# Mutational analysis of a minibinder against a DUF503 protein

The target is a DUF503 domain-containing protein from unclassified Acidobacteriota.

Target sequence: MNVALCVIEIHLPGVASLKEKRQVLRSLKDGLRDHYNVSVAEIDHQDLWQRATLGIVGIASARVPLEQTFSSIQNEVERRVPGEVLSSEVEFLT

Starting binder sequence: SIKKLFKLLVKIALMAYKEIYDKGNSDSEEGKEEFEEKALKMFLGAPEVKKEMSEEEREADTDELKEFLLDLVKFKGFEEAALESVEKNQ

This is the structural model for those sequences.
Amino acid sequence: MNVALCVIEIHLPGVASLKEKRQVLRSLKDGLRDHYNVSVAEIDHQDLWQRATLGIVGIASARVPLEQTFSSIQNEVERRVPGEVLSSEVEFLT
Amino acid sequence: SIKKLFKLLVKIALMAYKEIYDKGNSDSEEGKEEFEEKALKMFLGAPEVKKEMSEEEREADTDELKEFLLDLVKFKGFEEAALESVEKNQ
């Protein structure tokens, strides 16, 4: 079994409160969990309105499907977030 | 760095799960709650976490970490990954 991590850094320039940020991120995280076989958490910048860091874990029997999943996730995050992706990095644990 | 801490969290979750599995309790809701509590305690107590996160940050993130761990334990393939990971250490 292969375990891989994806860390995505997001800028949210139009967000005006932590409450608004949490609503945006909840919708995004739920969508990722519904569409992909992954677990998702906000792992940094919890106190900043206009920044978020998502930690994403995928588990599969092969590496290529995980790479394709994370590529698709990166594209979906870019489409759905009211802002921009600053960085995205993938690392395999196994 | 935050990537190192996230990696550590996932590695700790795999180890904590194996311990609950060895007790024969991994399939119950009680075992999943025990898993979550154990993994969180191990992570927040780790020297790397204490060095890189303030006490306020560790307390503020507890609910997010709990939700993540409970989602992770329900993931198909997580059990197999945990069992495979720990076998190399035995």

All structures and binding effects here are computed estimates, which only experiments could confirm.

## 1. p.Phe68Met and p.Gly77Phe

The first variant combines p.Phe68Met, in binder helix 4, with p.Gly77Phe, in the following loop. Predicted affinity is lower than for the starting design, which remains the current lead.

Binder Phe68 lies against Ser39, Ala41 and Val57 on the target's strands, whereas methionine meets Ile43. The new Phe77 covers target Asn37 to Ser39 and Val57 to Ile59, and the binder shifts. The added ring apparently cannot compensate for the rearrangement.

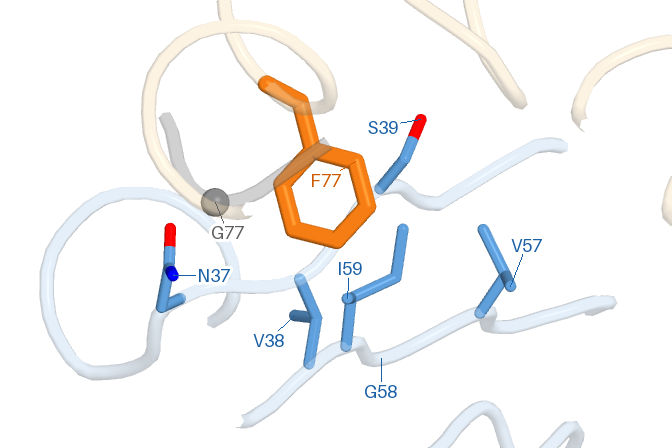
The p.Gly77Phe site with the old binder overlaid on the new pose, showing the old residue in gray, the new in orange, and target residues including Asn37 and Ile59 in blue. Here and below, any dashes link polar atoms that lie close in one sampled model; the text follows the consensus of the predictions, so the two can differ.

## 2. p.Phe6Asp and p.Asp61His

With p.Phe6Asp in helix 1 and p.Asp61His in helix 4, the binder is predicted to bind far more weakly, and both mutations are dropped.

Binder Phe6 occupies a hydrophobic patch formed by target Leu5, Ile43, Gly55, Ile56 and Val57, while Asp61 only grazes target Gln46. The variant cannot be placed reliably, so its contacts are unknown. Burying a carboxylate in that patch would probably be costly.

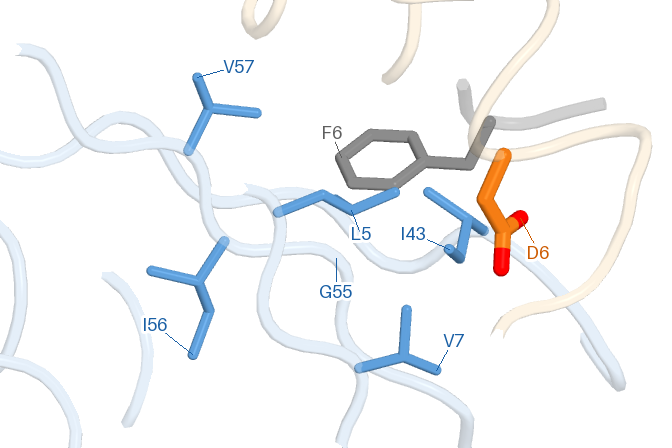
The p.Phe6Asp site with target Leu5, Ile43 and Gly55 to Val57.

## 3. p.Phe68Gly and p.Ala81Leu

Pairing p.Phe68Gly with p.Ala81Leu, in helix 5, gives a large predicted loss, so the current lead stands.

Glycine has no side chain to cover target Ser39, Ala41 and Val57. Binder residue 81 meanwhile exchanges target Met1 for Val3 and Ile59. The missing ring is the likelier cause, although neither mutation is tested alone.

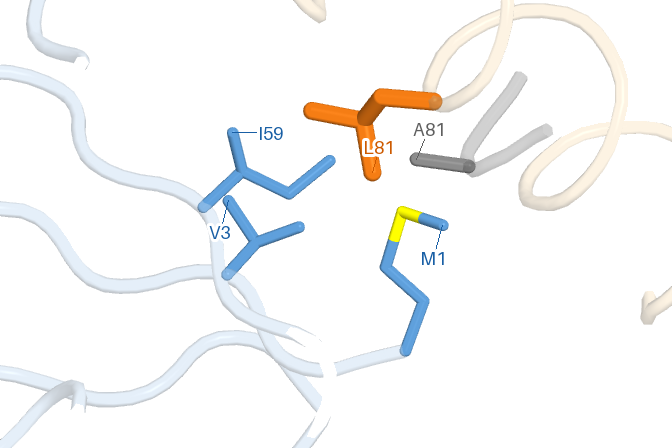
The p.Ala81Leu site beside target Met1, Val3 and Ile59.

## 4. p.Phe6Ile and p.Lys7Arg

The neighboring helix 1 mutations p.Phe6Ile and p.Lys7Arg are expected to reduce affinity and are not kept.

Arginine preserves lysine's salt bridge to target Glu91 but not its contact with Leu5. Isoleucine still touches target Leu5 and Ile43, yet misses Gly55 to Val57. Hydrophobicity alone seems insufficient at position 6.

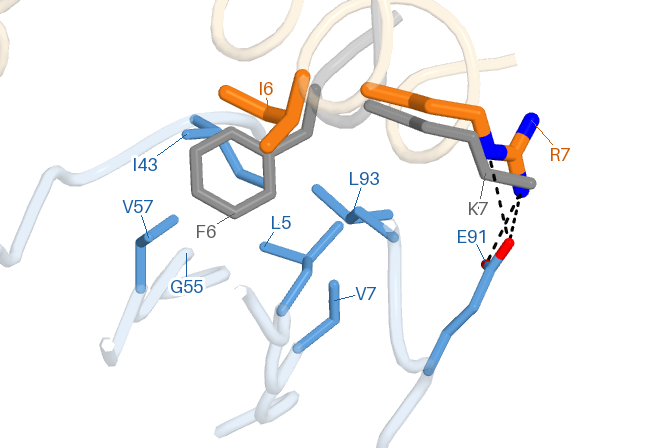
Mutations p.Phe6Ile and p.Lys7Arg with target Leu5, Ile43, Glu91 and Leu93.

## 5. p.Leu72Gln and p.Gly77Ile

When helix 4 receives p.Leu72Gln and the adjoining loop p.Gly77Ile, predicted affinity decreases. Neither is retained.

Binder residue 72 trades nonpolar contact with target Val57 for a hydrogen bond to Ser39, and Ile77 finds no lasting partner. Binder Phe6 also loses target Val57, though Val10 gains it. The polar bond may not repay the disturbed packing.

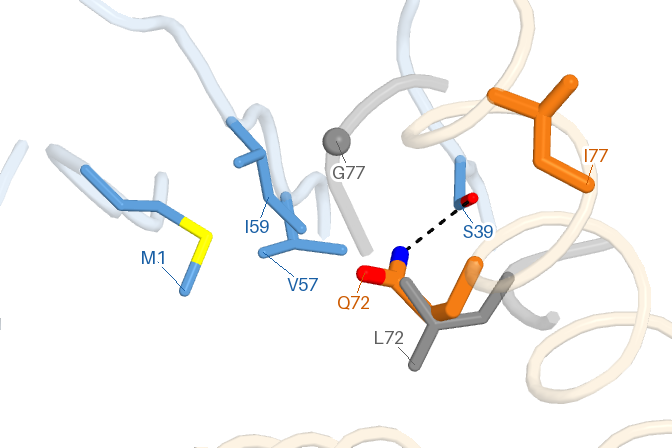
Mutations p.Leu72Gln and p.Gly77Ile with target Met1, Ser39, Val57 and Ile59.

## 6. p.Glu80Met and p.Ser85Tyr

This variant carries p.Glu80Met and p.Ser85Tyr, both in helix 5. Its predicted affinity is higher, and it becomes the current lead.

Binder residue 80 rests against target Met1 before and after, but an uncharged side chain may suit that nonpolar neighbor better. Tyr85 brushes target Thr94, where serine had no stable contact, and binder Phe68 gains a backbone hydrogen bond to target Ser39. Neither mutation can be credited separately.

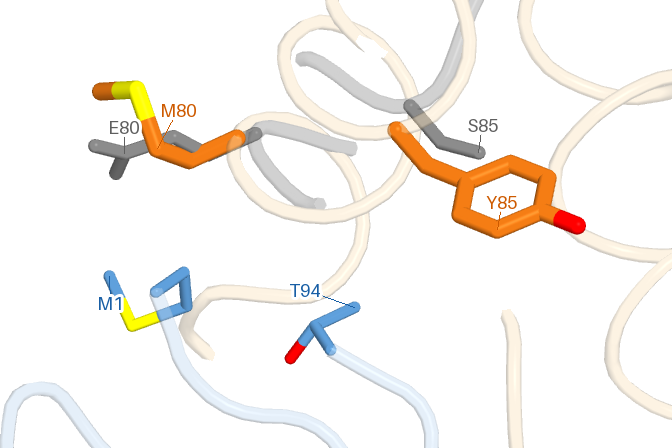
Mutations p.Glu80Met and p.Ser85Tyr with target Met1 and Thr94.

## 7. p.Phe6Val and p.Glu64Arg

Adding p.Phe6Val and the helix 4 mutation p.Glu64Arg makes predicted affinity much lower, and the pair is discarded.

Valine reaches only Leu5 and Ile43 of the target's hydrophobic patch. Binder Glu64 forms a salt bridge with target Lys29 and a hydrogen bond to the Glu42 backbone; arginine loses both and lies against Gln46. Poorer packing and charge reversal could both contribute.

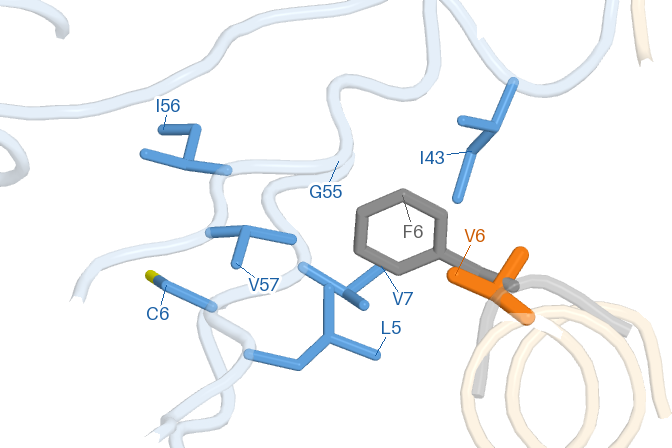
The p.Phe6Val site with target Leu5, Ile43 and Gly55 to Val57.

## 8. p.Phe75Tyr and p.Met80Gln

The loop mutation p.Phe75Tyr, together with p.Met80Gln, leaves predicted affinity about the same. The current lead is kept.

Tyrosine adds hydrogen bonds to the backbone of target Asn37 and Val38, and touches Gly58 instead of Ser39. Binder Gln80 still meets target Met1. The new bonds may merely repay the cost of taking the hydroxyl out of water, or the mutations may offset each other.

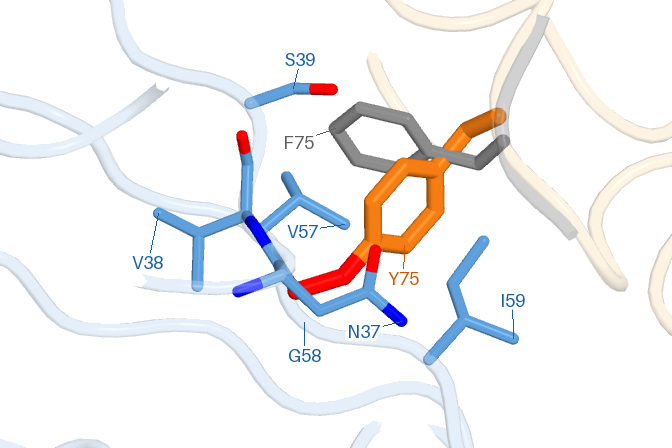
The p.Phe75Tyr site with target Asn37 to Ser39 and Val57 to Ile59.

## 9. p.Leu5Tyr and p.Val10Arg

In binder helix 1, p.Leu5Tyr and p.Val10Arg produce a large predicted loss and are set aside.

Binder residue 5, previously without a stable partner, now hydrogen-bonds to target Asp44 and touches Val7, Ile43 and Thr53. Residue 10 leaves target Leu5 and forms a salt bridge with Glu91. However, the binder shifts, drawing Phe6 off target Ile43, Gly55 and Ile56. That displacement probably outweighs the new interactions.

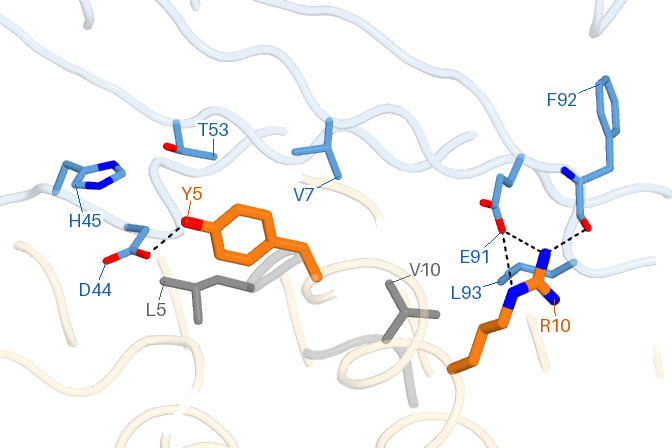
Mutations p.Leu5Tyr and p.Val10Arg, with the old binder overlaid on the new pose, near target Asp44, Glu91 and Phe92.

## 10. p.Phe6His

On its own, p.Phe6His is expected to reduce affinity sharply, so phenylalanine stays.

Histidine keeps contact with target Leu5, Ile43 and Gly55 but loses Ile56 and Val57. A new salt bridge from binder Glu67 to target Arg33 does not compensate. This single mutation isolates position 6 and suggests that a smaller, polar ring suits the patch poorly.

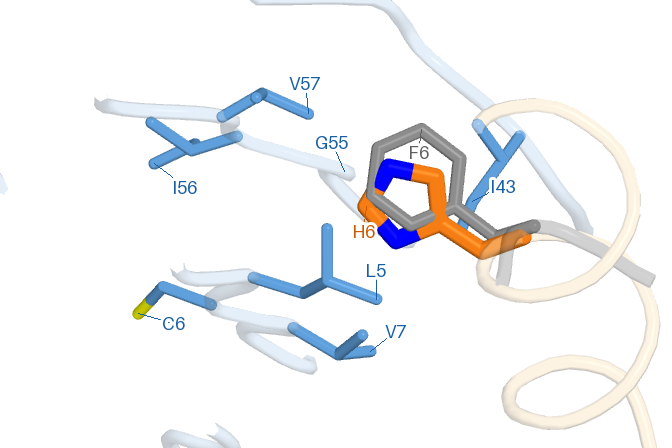
The p.Phe6His site with target Leu5, Ile43 and Gly55 to Val57.

## 11. p.Phe6Tyr

The p.Phe6Tyr variant is predicted to bind more weakly than the current lead and is not adopted.

Tyrosine adds just a hydroxyl, yet retains only Ile43 of the target patch. Elsewhere on helix 1, Lys7 and Val10 lose target Leu5, and Lys11 loses target Leu93. The patch seems unable to accommodate the hydroxyl without loosening nearby packing.

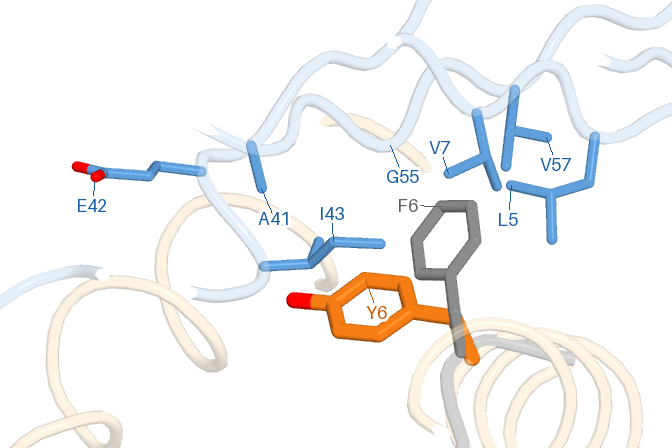
The p.Phe6Tyr site with target Leu5, Ala41, Ile43 and Val57.

## 12. p.Glu33Gln and p.Asp61Ile

With p.Glu33Gln in helix 2 and p.Asp61Ile in helix 4, predicted affinity increases. Both pass into the current lead.

Where aspartate only skimmed target Gln46, isoleucine sits against both Gln46 and Ile43, plausibly extending the hydrophobic interface. Binder residue 33 has no persistent target contact in either form. Ile61 is the more evident explanation, but an effect of removing the charge at 33 cannot be excluded.

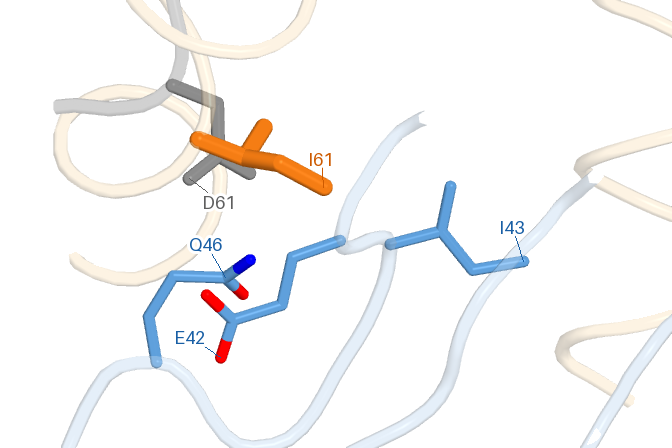
The p.Asp61Ile site beside target Glu42, Ile43 and Gln46.

## 13. p.Lys7His and p.Glu64Lys

Combining p.Lys7His with p.Glu64Lys brings a predicted loss, leaving the current lead unchanged.

Histidine gives up the salt bridge to target Glu91 and the contact with Leu93. Binder Lys64 pairs with target Glu42, but forfeits the Lys29 salt bridge and the backbone hydrogen bond. As in variant 7, a positive residue appears to be a poor substitute for Glu64, though both tests include another mutation.

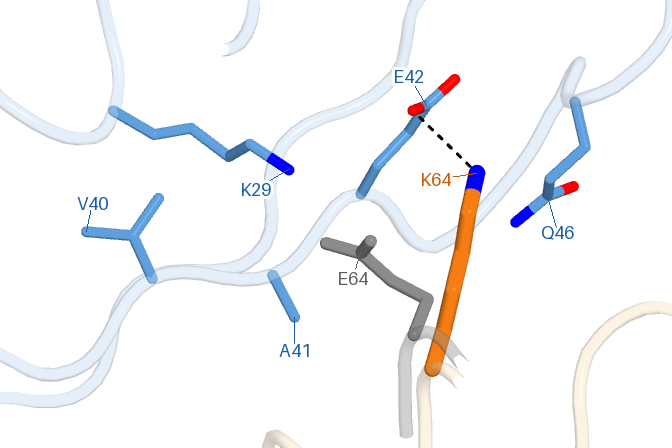
The p.Glu64Lys site with target Lys29, Glu42 and Gln46.

## 14. p.Phe6Leu and p.Phe68His

A binder bearing p.Phe6Leu and p.Phe68His is predicted to bind much more weakly, and neither mutation is carried forward.

Leucine touches target Leu5, Ile43 and Gly55 but falls short of Ile56 and Val57. His68 keeps most of phenylalanine's partners and hydrogen-bonds to target Ser39, but places a polar ring against Ala41 and Val57. Either change could weaken the nonpolar center of the interface.

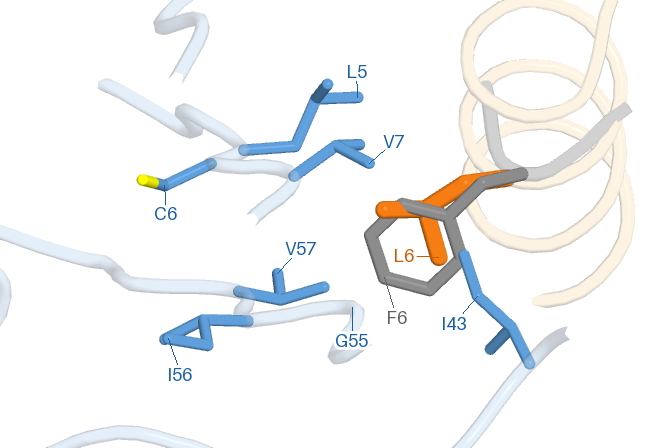
The p.Phe6Leu site with target Leu5, Ile43 and Gly55 to Val57.

## 15. p.Phe75Met

The loop mutation p.Phe75Met is expected to enhance affinity, and this variant becomes the current lead.

Phenylalanine contacts target Asn37, Val38 and Ile59. Methionine keeps these and adds Ser39, Val57 and Gly58, while binder Phe68 regains the backbone hydrogen bond to Ser39 lost in variant 12. A nonaromatic chain may settle against these strands more easily than a rigid ring.

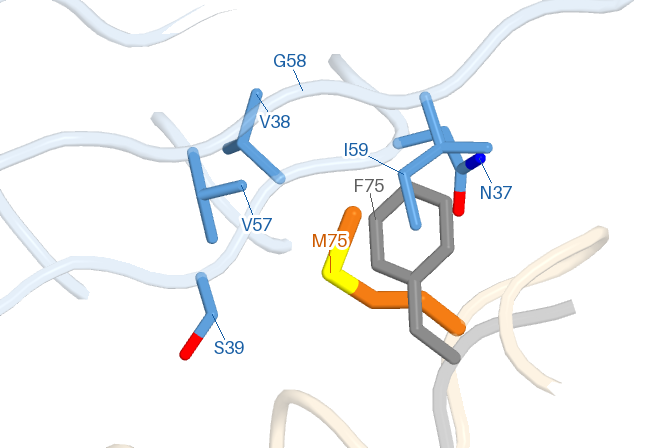
The p.Phe75Met site with target Asn37 to Ser39 and Val57 to Ile59.

## 16. p.Met75Tyr

After p.Met75Tyr, predicted affinity is lower, so methionine stays.

Tyrosine hydrogen-bonds to the backbone of target Asn37 but loses Ser39, Val57 and Gly58, and binder Phe68 loses its backbone bond. This agrees with variant 8, where tyrosine offered no evident advantage over phenylalanine.

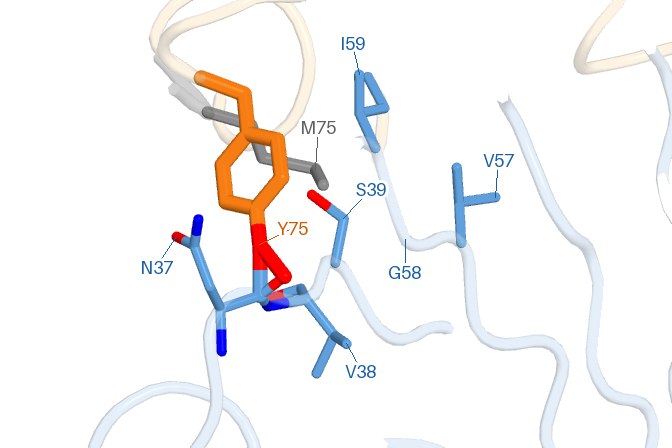
The p.Met75Tyr site with target Asn37 to Ser39 and Val57 to Ile59.

## 17. p.Met75Leu

With p.Met75Leu, predicted affinity is essentially unchanged, and the current lead keeps methionine.

Leucine touches only target Asn37, Val38 and Ile59, as phenylalanine did. Methionine's wider contacts therefore do not explain the ranking by themselves. A preference for aliphatic over aromatic side chains would fit all the residues tried here.

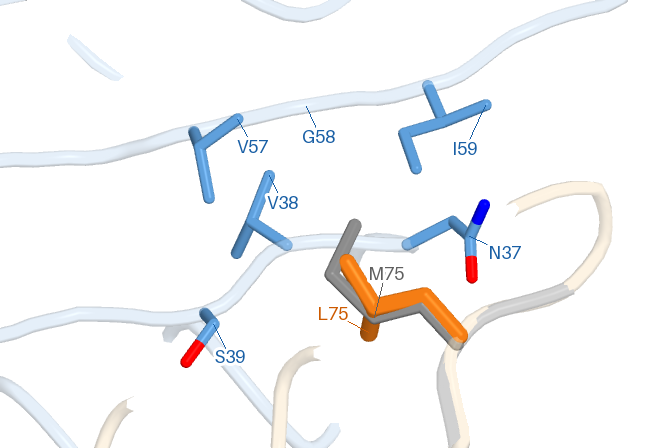
The p.Met75Leu site with target Asn37 to Ser39 and Val57 to Ile59.

## The final design and the target's preferences

Variant 15 is the best overall. It carries p.Glu33Gln, p.Asp61Ile, p.Phe75Met, p.Glu80Met and p.Ser85Tyr, and is predicted to bind far more tightly than the starting design, through a confidently modelled interface.

Final binder sequence: SIKKLFKLLVKIALMAYKEIYDKGNSDSEEGKQEFEEKALKMFLGAPEVKKEMSEEEREAITDELKEFLLDLVKMKGFEMAALEYVEKNQ

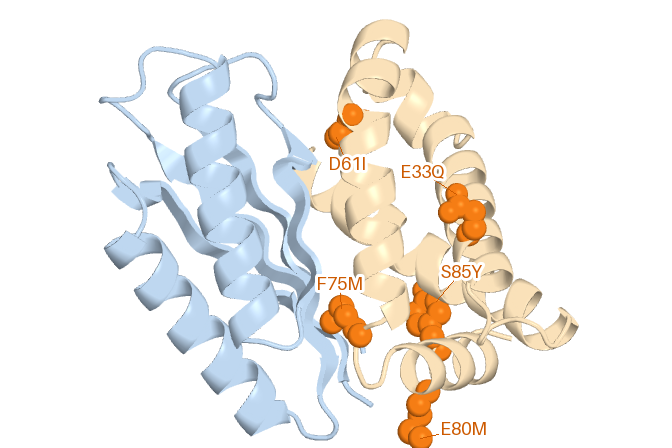
The final complex, with the target pale blue, the binder pale orange and side chains that differ from the start as orange spheres.

The predictions favor a binder that covers the target's strands with closely fitting nonpolar side chains. The clearest preference is for Phe6, against target Leu5, Ile43, Gly55 and Ile56: every variant replacing it fares worse. Phe68, over target Ser39 to Ala41 and Val57, also appears important, although it is only changed in pairs. Position 75 favors methionine or leucine. Ile61 near target Ile43 and Met80 near target Met1 each belong to a favorable pair of mutations.

Around this center, the models favor complementary charges: binder Glu64 with target Lys29, and Lys7 with target Glu91. The final model also pairs binder Lys3 with target Glu89, and binder Glu67 and Asp71 with target Arg33, though these positions are never varied.

The predictions argue against smaller or more polar residues at 6 and 68, a positive charge at 64, aromatic rings at 75, and bulky additions to helix 1 that displace Phe6. In these models, new hydrogen bonds and salt bridges do not make up for disrupted hydrophobic packing.